Scientist: A tryptophan sits near one end of this site on a GAF domain-containing protein from Cohnella, with acidic residues close by. The target is MVLARESVERELSALRELLEVDVAAVSWKRARDRQWEWWAASGCRDERFRTLSIRMGRGIEGTVPRIGRSLVIDVEHPNGSRQREESALMHVEQLMSAIACPILVQDVPQGVLLAGTREDRVFSREQLQRTQLAAAMIGQWAEDAQTALADEVVRPTDN

The starting minibinder, 65 residues long, is MDLIRIFREAYREFRKDHPDFPVHSTVDFQNKVLEFIDQLPEGTSEEEVRARLREFLEELRRARQ

Predicted complex (target, then binder):
């Protein structure tokens, strides 16, 4: 992960306030073993999110990167009950409703941005659009960082 | 029409042409993008949306100079 976690968490806190949601979180595909992890979050009640497994194809966090499209879990999406029941994050943080958007890097899903509430509510079109824009901007951050490392700078050898 | 996809693609191309343009997502930037989207005439073609997006991004870049 070439992004600074603290910078992403600041953006997540701003997004959480803007959307009026309880939790905003980013999952990311680790380069070393290609496993997905919840990498950054704002609004969680504790640090358990860091230890949660993400299984491809299961729950909203495993489905979104598989299909490459956003999903919404709320009262108007009854198929979302299975996605909620299969989500370790939504269980641990007691989230009832969520938006999850893929974070695309070079047009490939490399992360997921999730915004979730502990209330069962319907998200507006604007809340979905803002979440999608935030995911797009985080993806562009990652693209810019990868391009700078690949094209112009001798990779630092220090740790 | 998938306006977020069109935005992402246009923004990527704009960043290639203007690497000094700030990349950071902020509340102000999102507000400006949503205002742009809301002001698009109904029936605007994808090609015209992309042209208007480039102009919009250029205006934001100049405002930060």
């Amino acid at each position: 992960m070439v992004l600074a976690r603290e910078s992403v968490e600041r953006e997540l806190s701003a997004l959480r306030e803007l959307l009026e949601v309880d939790v905003a979180a980013v999952s990311w595909k680790r380069a070393r073993d290609r496993q997905w992890e919840w990498w950054a979050a704002s609004g969680c009640r504790d640090e358990r999110f860091r230890t949660l497994s993400i299984r491809m194809g299961r729950g909203i966090e495993g489905t979104v990167p598989r299909i490459g499209r956003s999903l919404v879990i709320d009262v108007e999406h009854p198929n979302g009950s299975r996605q909620r029941e299969e989500s370790a994050l939504m269980h641990v943080e007691q989230l009832m409703s969520a938006i999850a958007c893929p974070i695309l890097v070079q047009d490939v899903p490399q992360g997921v941005l999730l915004a979730g509430t502990r209330e069962d509510r319907v998200f507006s079109r604007e809340q979905l659009q803002r979440t999608q824009l935030a995911a797009a901007m985080i993806g562009q951050w990652a693209e810019d960082a990868q391009t700078a490392l690949a094209d112009e700078v001798v990779r630092p050898t220090d740790n | 029409m998938d306006l977020i996809r069109i935005f992402r693609e246009a923004y990527r191309e704009f960043r290639k042409d203007h690497p000094d343009f700030p990349v950071h997502s902020t509340v102000d930037f999102q507000n400006k993008v949503l205002e742009f989207i809301d002001q698009l005439p109904e029936g605007t073609s994808e090609e015209e949306v992309r042209a208007r997006l480039r102009e919009f991004l250029e205006e934001l870049r100049r405002a930060r100079q």

How do they meet?

Colleague: Binder helices 1 and 2 cover the target's L133 and M137, a loop reaches that tryptophan, W141, and arginines pair with the target's D107, E143 and D144. All the structures and effects on binding here come from computation, not experiment.

Scientist: What does H24->W + D38->F do to the binder?

Colleague: It is predicted to weaken binding. Loop residue H24 only grazes the target's M137 and W141, whereas tryptophan packs against both, plus E11 and I138. In helix 2, F38 newly reaches the target's Q129. Binder Q30 loses its hydrogen bond to the target's R130 backbone, so the added bulk may disturb the fit.

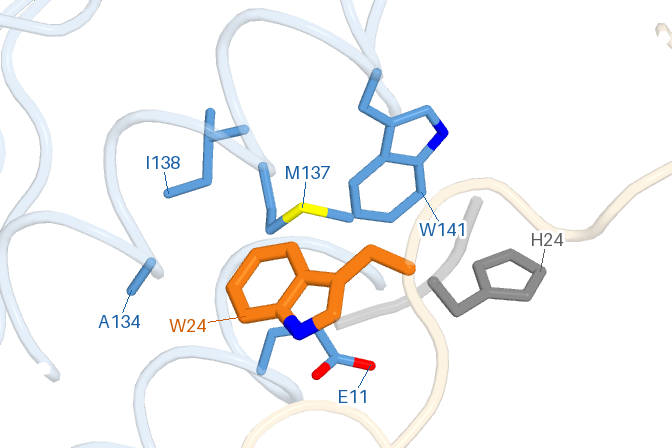
H24->W beside the target's E11, M137, I138 and W141, with the old side chain gray, the new one orange and target residues blue. These views use one predicted model apiece and draw its polar contacts as dashes; a bond that most other predictions lack is treated as absent in the text.

Scientist: And I4->L + R15->Y, in helix 1?

Colleague: The pair is computed to be unfavorable. Leucine keeps isoleucine's contacts with the target's Q132 and L133, but uncharged tyrosine gives up the salt bridge to D144. The binder shifts, and its R12 lets go of the target's D107.

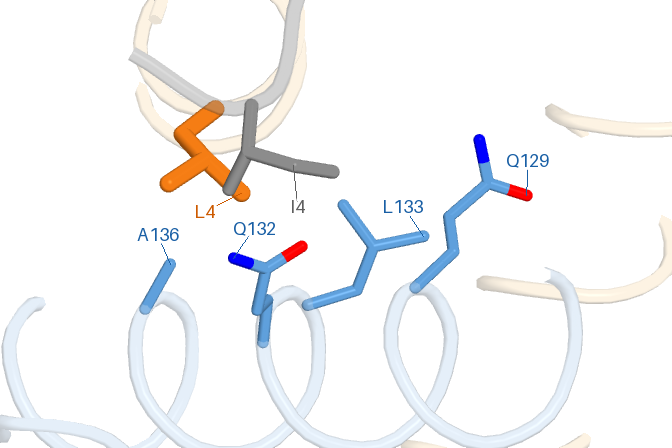
I4->L near the target's Q132 and L133.

Scientist: What about Y11->L + Q30->K?

Colleague: That design is less likely to bind, by the model. Tyrosine lies against the target's M137 and Q140, while the smaller leucine hardly reaches M137. Lysine trades the target's R130 for L133 and a salt bridge with E11, apparently without compensating.

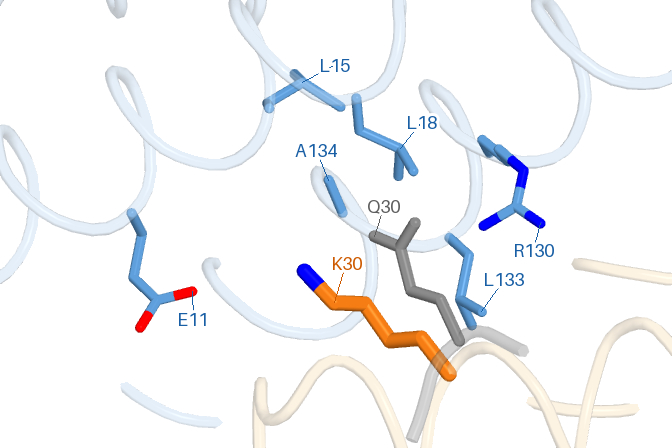
Q30->K among the target's E11, R130 and L133.

Scientist: How does R12->Q + R15->E fare?

Colleague: It is predicted to diminish binding sharply. Both new residues hydrogen-bond to the target's Q140, but the salt bridges to D107, E143 and D144 vanish, and binder E15 sits near the like-charged D144. This patch seems to want positive partners.

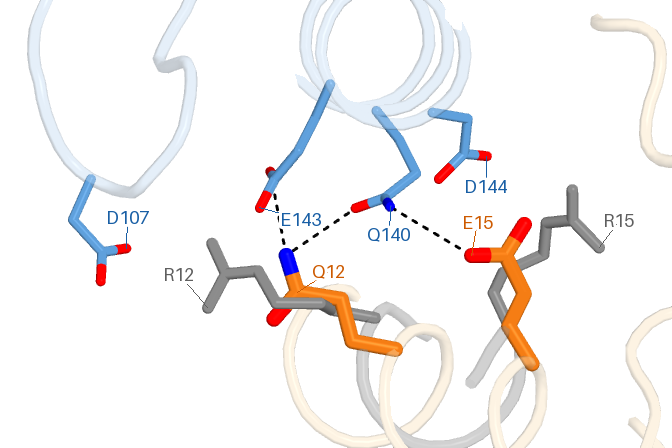
R12->Q + R15->E facing the target's D107, Q140, E143 and D144.

Scientist: Then F7->E + R12->K + R15->K?

Colleague: Binding is predicted to weaken greatly. No reliable bound structure emerges, so the new contacts are unknown. The lysines preserve charge, but glutamate replaces a ring resting on the target's L133 and M137, plausibly a poor place for an acid.

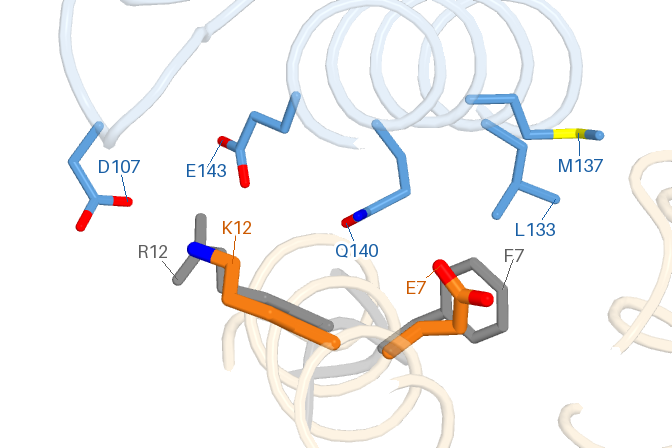
R12->K and F7->E with the target's D107, L133, M137 and E143.

Scientist: What happens with I4->R + V27->L + F29->L?

Colleague: This is computed to be highly unfavorable, again with uncertain placement. The original residues touch the target's Q132 and L133, L18, and M137, respectively. Adding charge while reshaping hydrophobic contacts may spoil the fit, but no single mutation can be blamed.

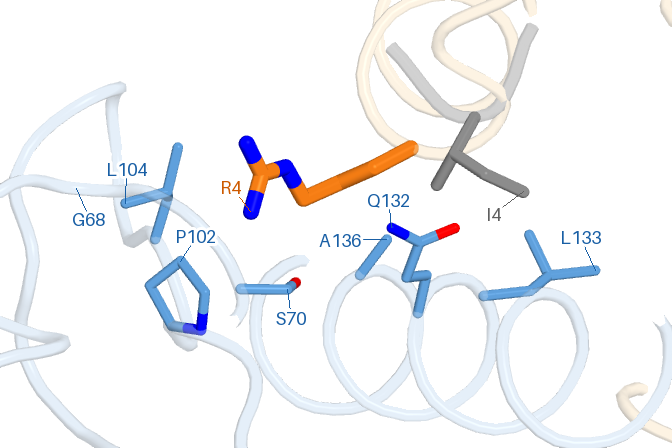
I4->R near the target's L104, Q132 and L133.

Scientist: And R12->M + Q30->W + I37->L?

Colleague: By the model, it is far less likely to bind, and its position is unresolved. Methionine cannot make arginine's salt bridges, and tryptophan might crowd the target's R130. Binder I37 had no lasting contact to lose.

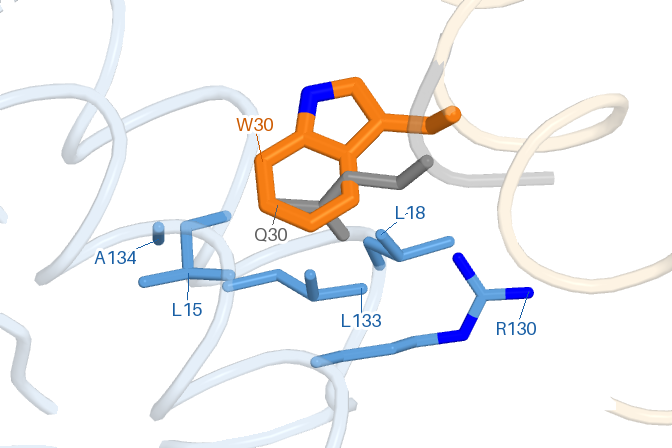
Q30->W near the target's R130 and L133, with the variant laid onto the earlier design's pose.

Scientist: What of F7->M + R12->M?

Colleague: A large drop in binding is predicted. The binder shifts, with M7 keeping the target's L133 but losing M137, and M12 touching A136 instead of pairing with D107 and E143. Binder R8 loses its salt bridge too. Flexible hydrophobic chains seem poor substitutes for a ring and a charge.

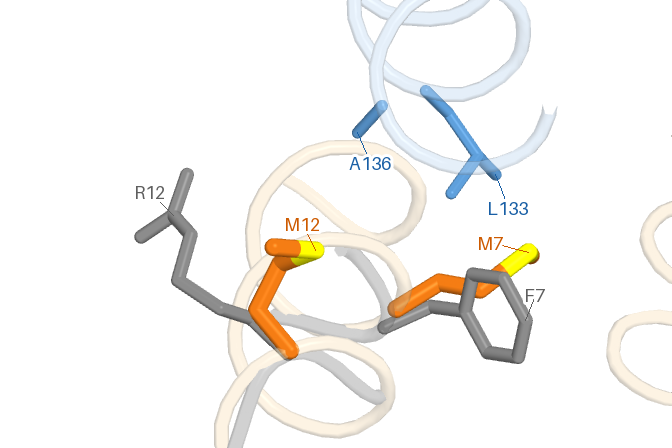
R12->M and F7->M by the target's L133 and A136, with the old binder laid onto the new pose.

Scientist: How about R15->K + S25->D?

Colleague: These are computed to be unfavorable together. Lysine retains the salt bridge to the target's D144, and loop position 25 loses only a faint touch on E11. The contacts offer little explanation.

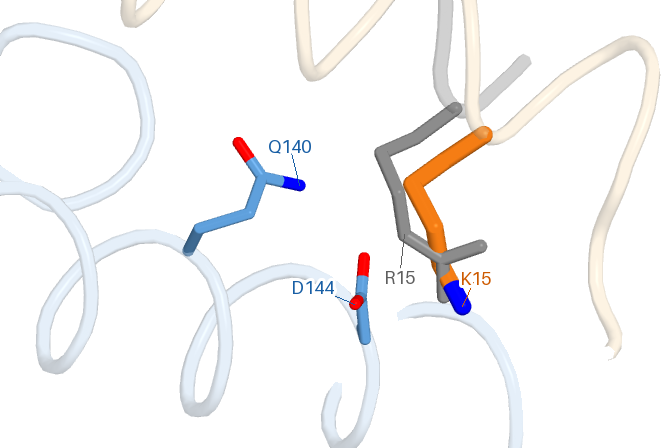
R15->K beside the target's Q140 and D144.

Scientist: And Q30->E + D38->A, in helix 2?

Colleague: This is predicted to strengthen binding, and becomes the best design so far. Position 30 leaves the target's R130 and packs against L133 and M137, while position 38 makes no lasting contact either way. The new packing may help, but the two effects cannot be separated.

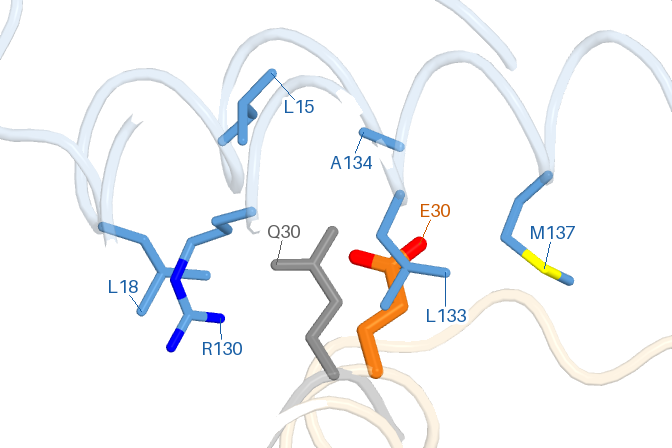
Q30->E among the target's R130, L133 and M137.

Scientist: Building on that, what does R12->K + L34->G do?

Colleague: It is predicted to diminish binding severely. Lysine keeps the target's E143 and touches Q140 but loses D107. Glycine strips away most of leucine's packing on Q129, R130 and L133, and may also loosen helix 2.

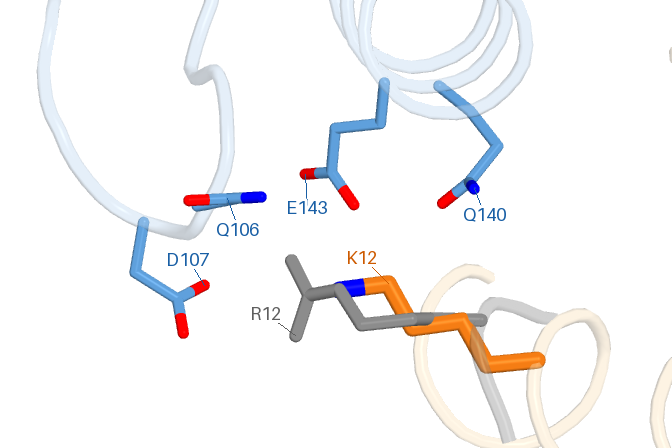
R12->K near the target's D107, Q140 and E143.

Scientist: And R8->Y + R12->K + L34->I?

Colleague: The model rates this less likely to bind. Isoleucine preserves leucine's contacts and tyrosine hydrogen-bonds to the target's Q140, but positions 8 and 12 both lose their salt bridges to D107. Leaving that acid unpaired probably costs something.

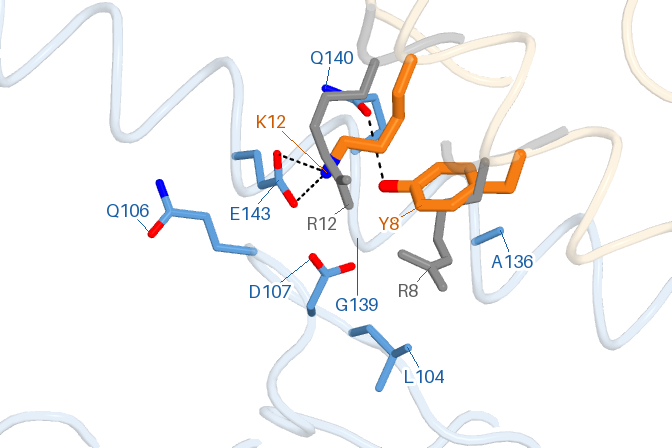
R8->Y and R12->K around the target's D107, A136, Q140 and E143.

Scientist: What about V23->T + S25->D, in the loop?

Colleague: It is predicted to boost binding, so both mutations join the best design so far. Both old residues pack against the target's W141. Threonine instead makes a backbone hydrogen bond to it, and aspartate has no stable contact. S25->D also appeared in an unfavorable pair, so its effect may depend on context.

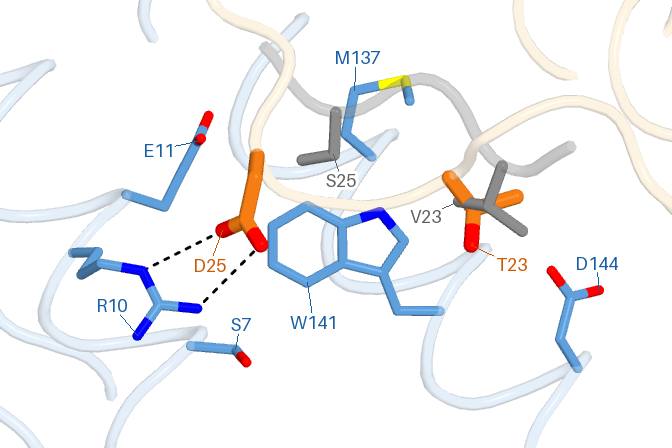
V23->T and S25->D near the target's E11, M137 and W141.

Scientist: Next, L3->Y + P22->V + D28->E?

Colleague: The combination is computed to be favorable, and all three mutations carry forward. Position 3 still just brushes the target's Q129, and the other two stay clear of the target. Binder I4 gains Q129, while T23 loses its hydrogen bond. These contacts don't clearly explain the gain.

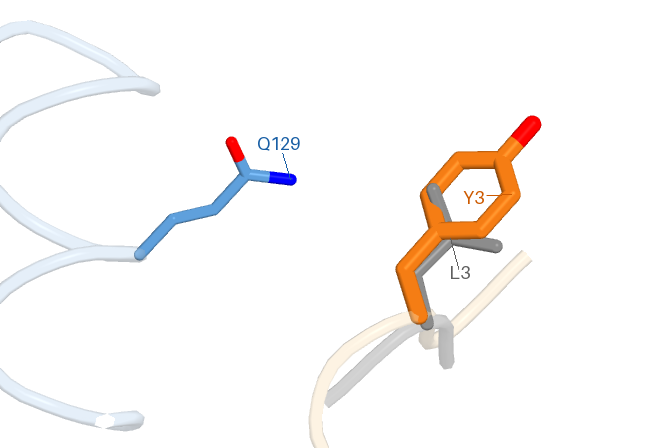
L3->Y beside the target's Q129.

Scientist: From there, R15->K + T26->V?

Colleague: Binding is predicted to weaken markedly. Lysine keeps the target's D144 but loses Q140. At the start of helix 2, valine retains threonine's contact with W141 and adds A134 and E11, including a backbone hydrogen bond, while binder E30 leaves the target's M137. Threonine's hydroxyl may cap that helix, which valine cannot do.

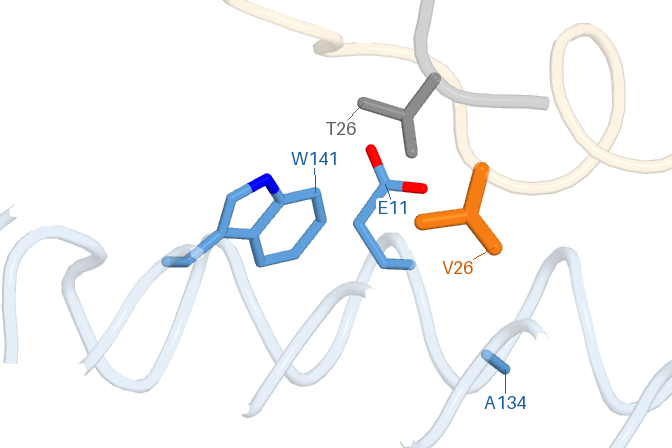
T26->V among the target's E11, A134 and W141.

Scientist: And R15->K + R54->E?

Colleague: Predicted binding is about unchanged, so the best design so far stands. Like arginine, lysine touches the target's Q140 and pairs with D144. Position 54, in helix 3, stays off the interface.

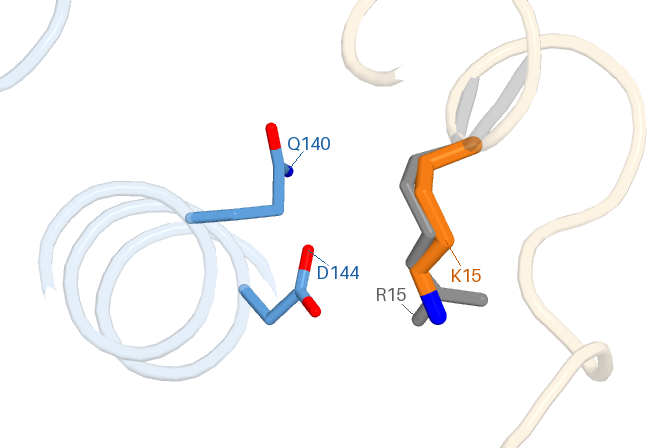
R15->K with the target's Q140 and D144.

Scientist: What about R15->K + T44->S?

Colleague: It is computed to be neutral and is not kept. Lysine again holds both contacts, and loop position 44 has none. Lysine thus looks tolerable in this background, which suggests T26->V drove the earlier large loss.

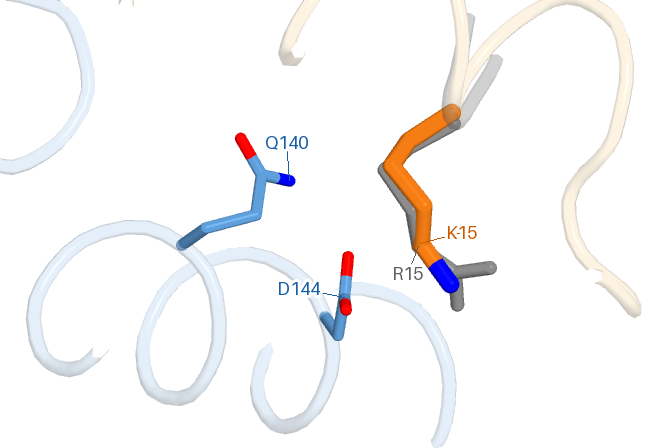
R15->K next to the target's Q140 and D144.

Scientist: Which design is best overall?

Colleague: The one combining Q30->E + D38->A, V23->T + S25->D and L3->Y + P22->V + D28->E. It is predicted to bind far better than the start, with a confidently modelled interface. Its sequence is MDYIRIFREAYREFRKDHPDFVTHDTVEFENKVLEFIAQLPEGTSEEEVRARLREFLEELRRARQ

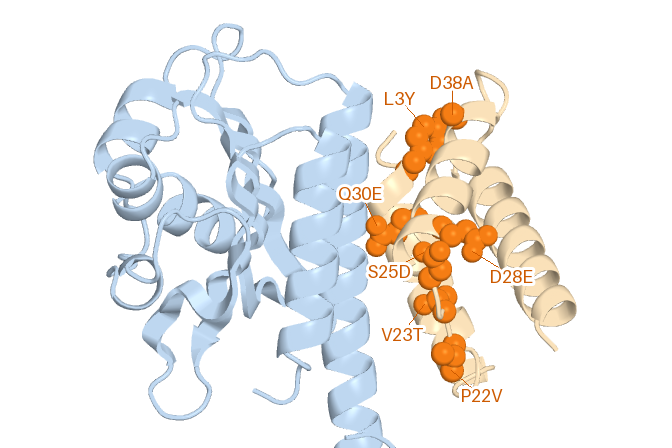
The final complex, with the target pale blue, the binder pale orange and side chains that differ from the start as orange spheres.

Scientist: So what does this target want?

Colleague: The predictions favor hydrophobic cover for the target's L133 and M137, from binder I4, F7, Y11, F29, V33 and L34. They favor arginines at binder positions 8 and 12 for the target's D107 and E143, and either arginine or lysine at 15 for D144. The best design also has threonine at 26 against the target's W141, N31 hydrogen-bonded to R130, and glutamate at 30 against L133 and M137, despite the nearby acid E11.

Since the mutations came in groups, the cautions are inferences: avoid removing or reversing those positive charges, shrinking or charging the hydrophobic face, and adding bulk or replacing T26 merely to gain contacts.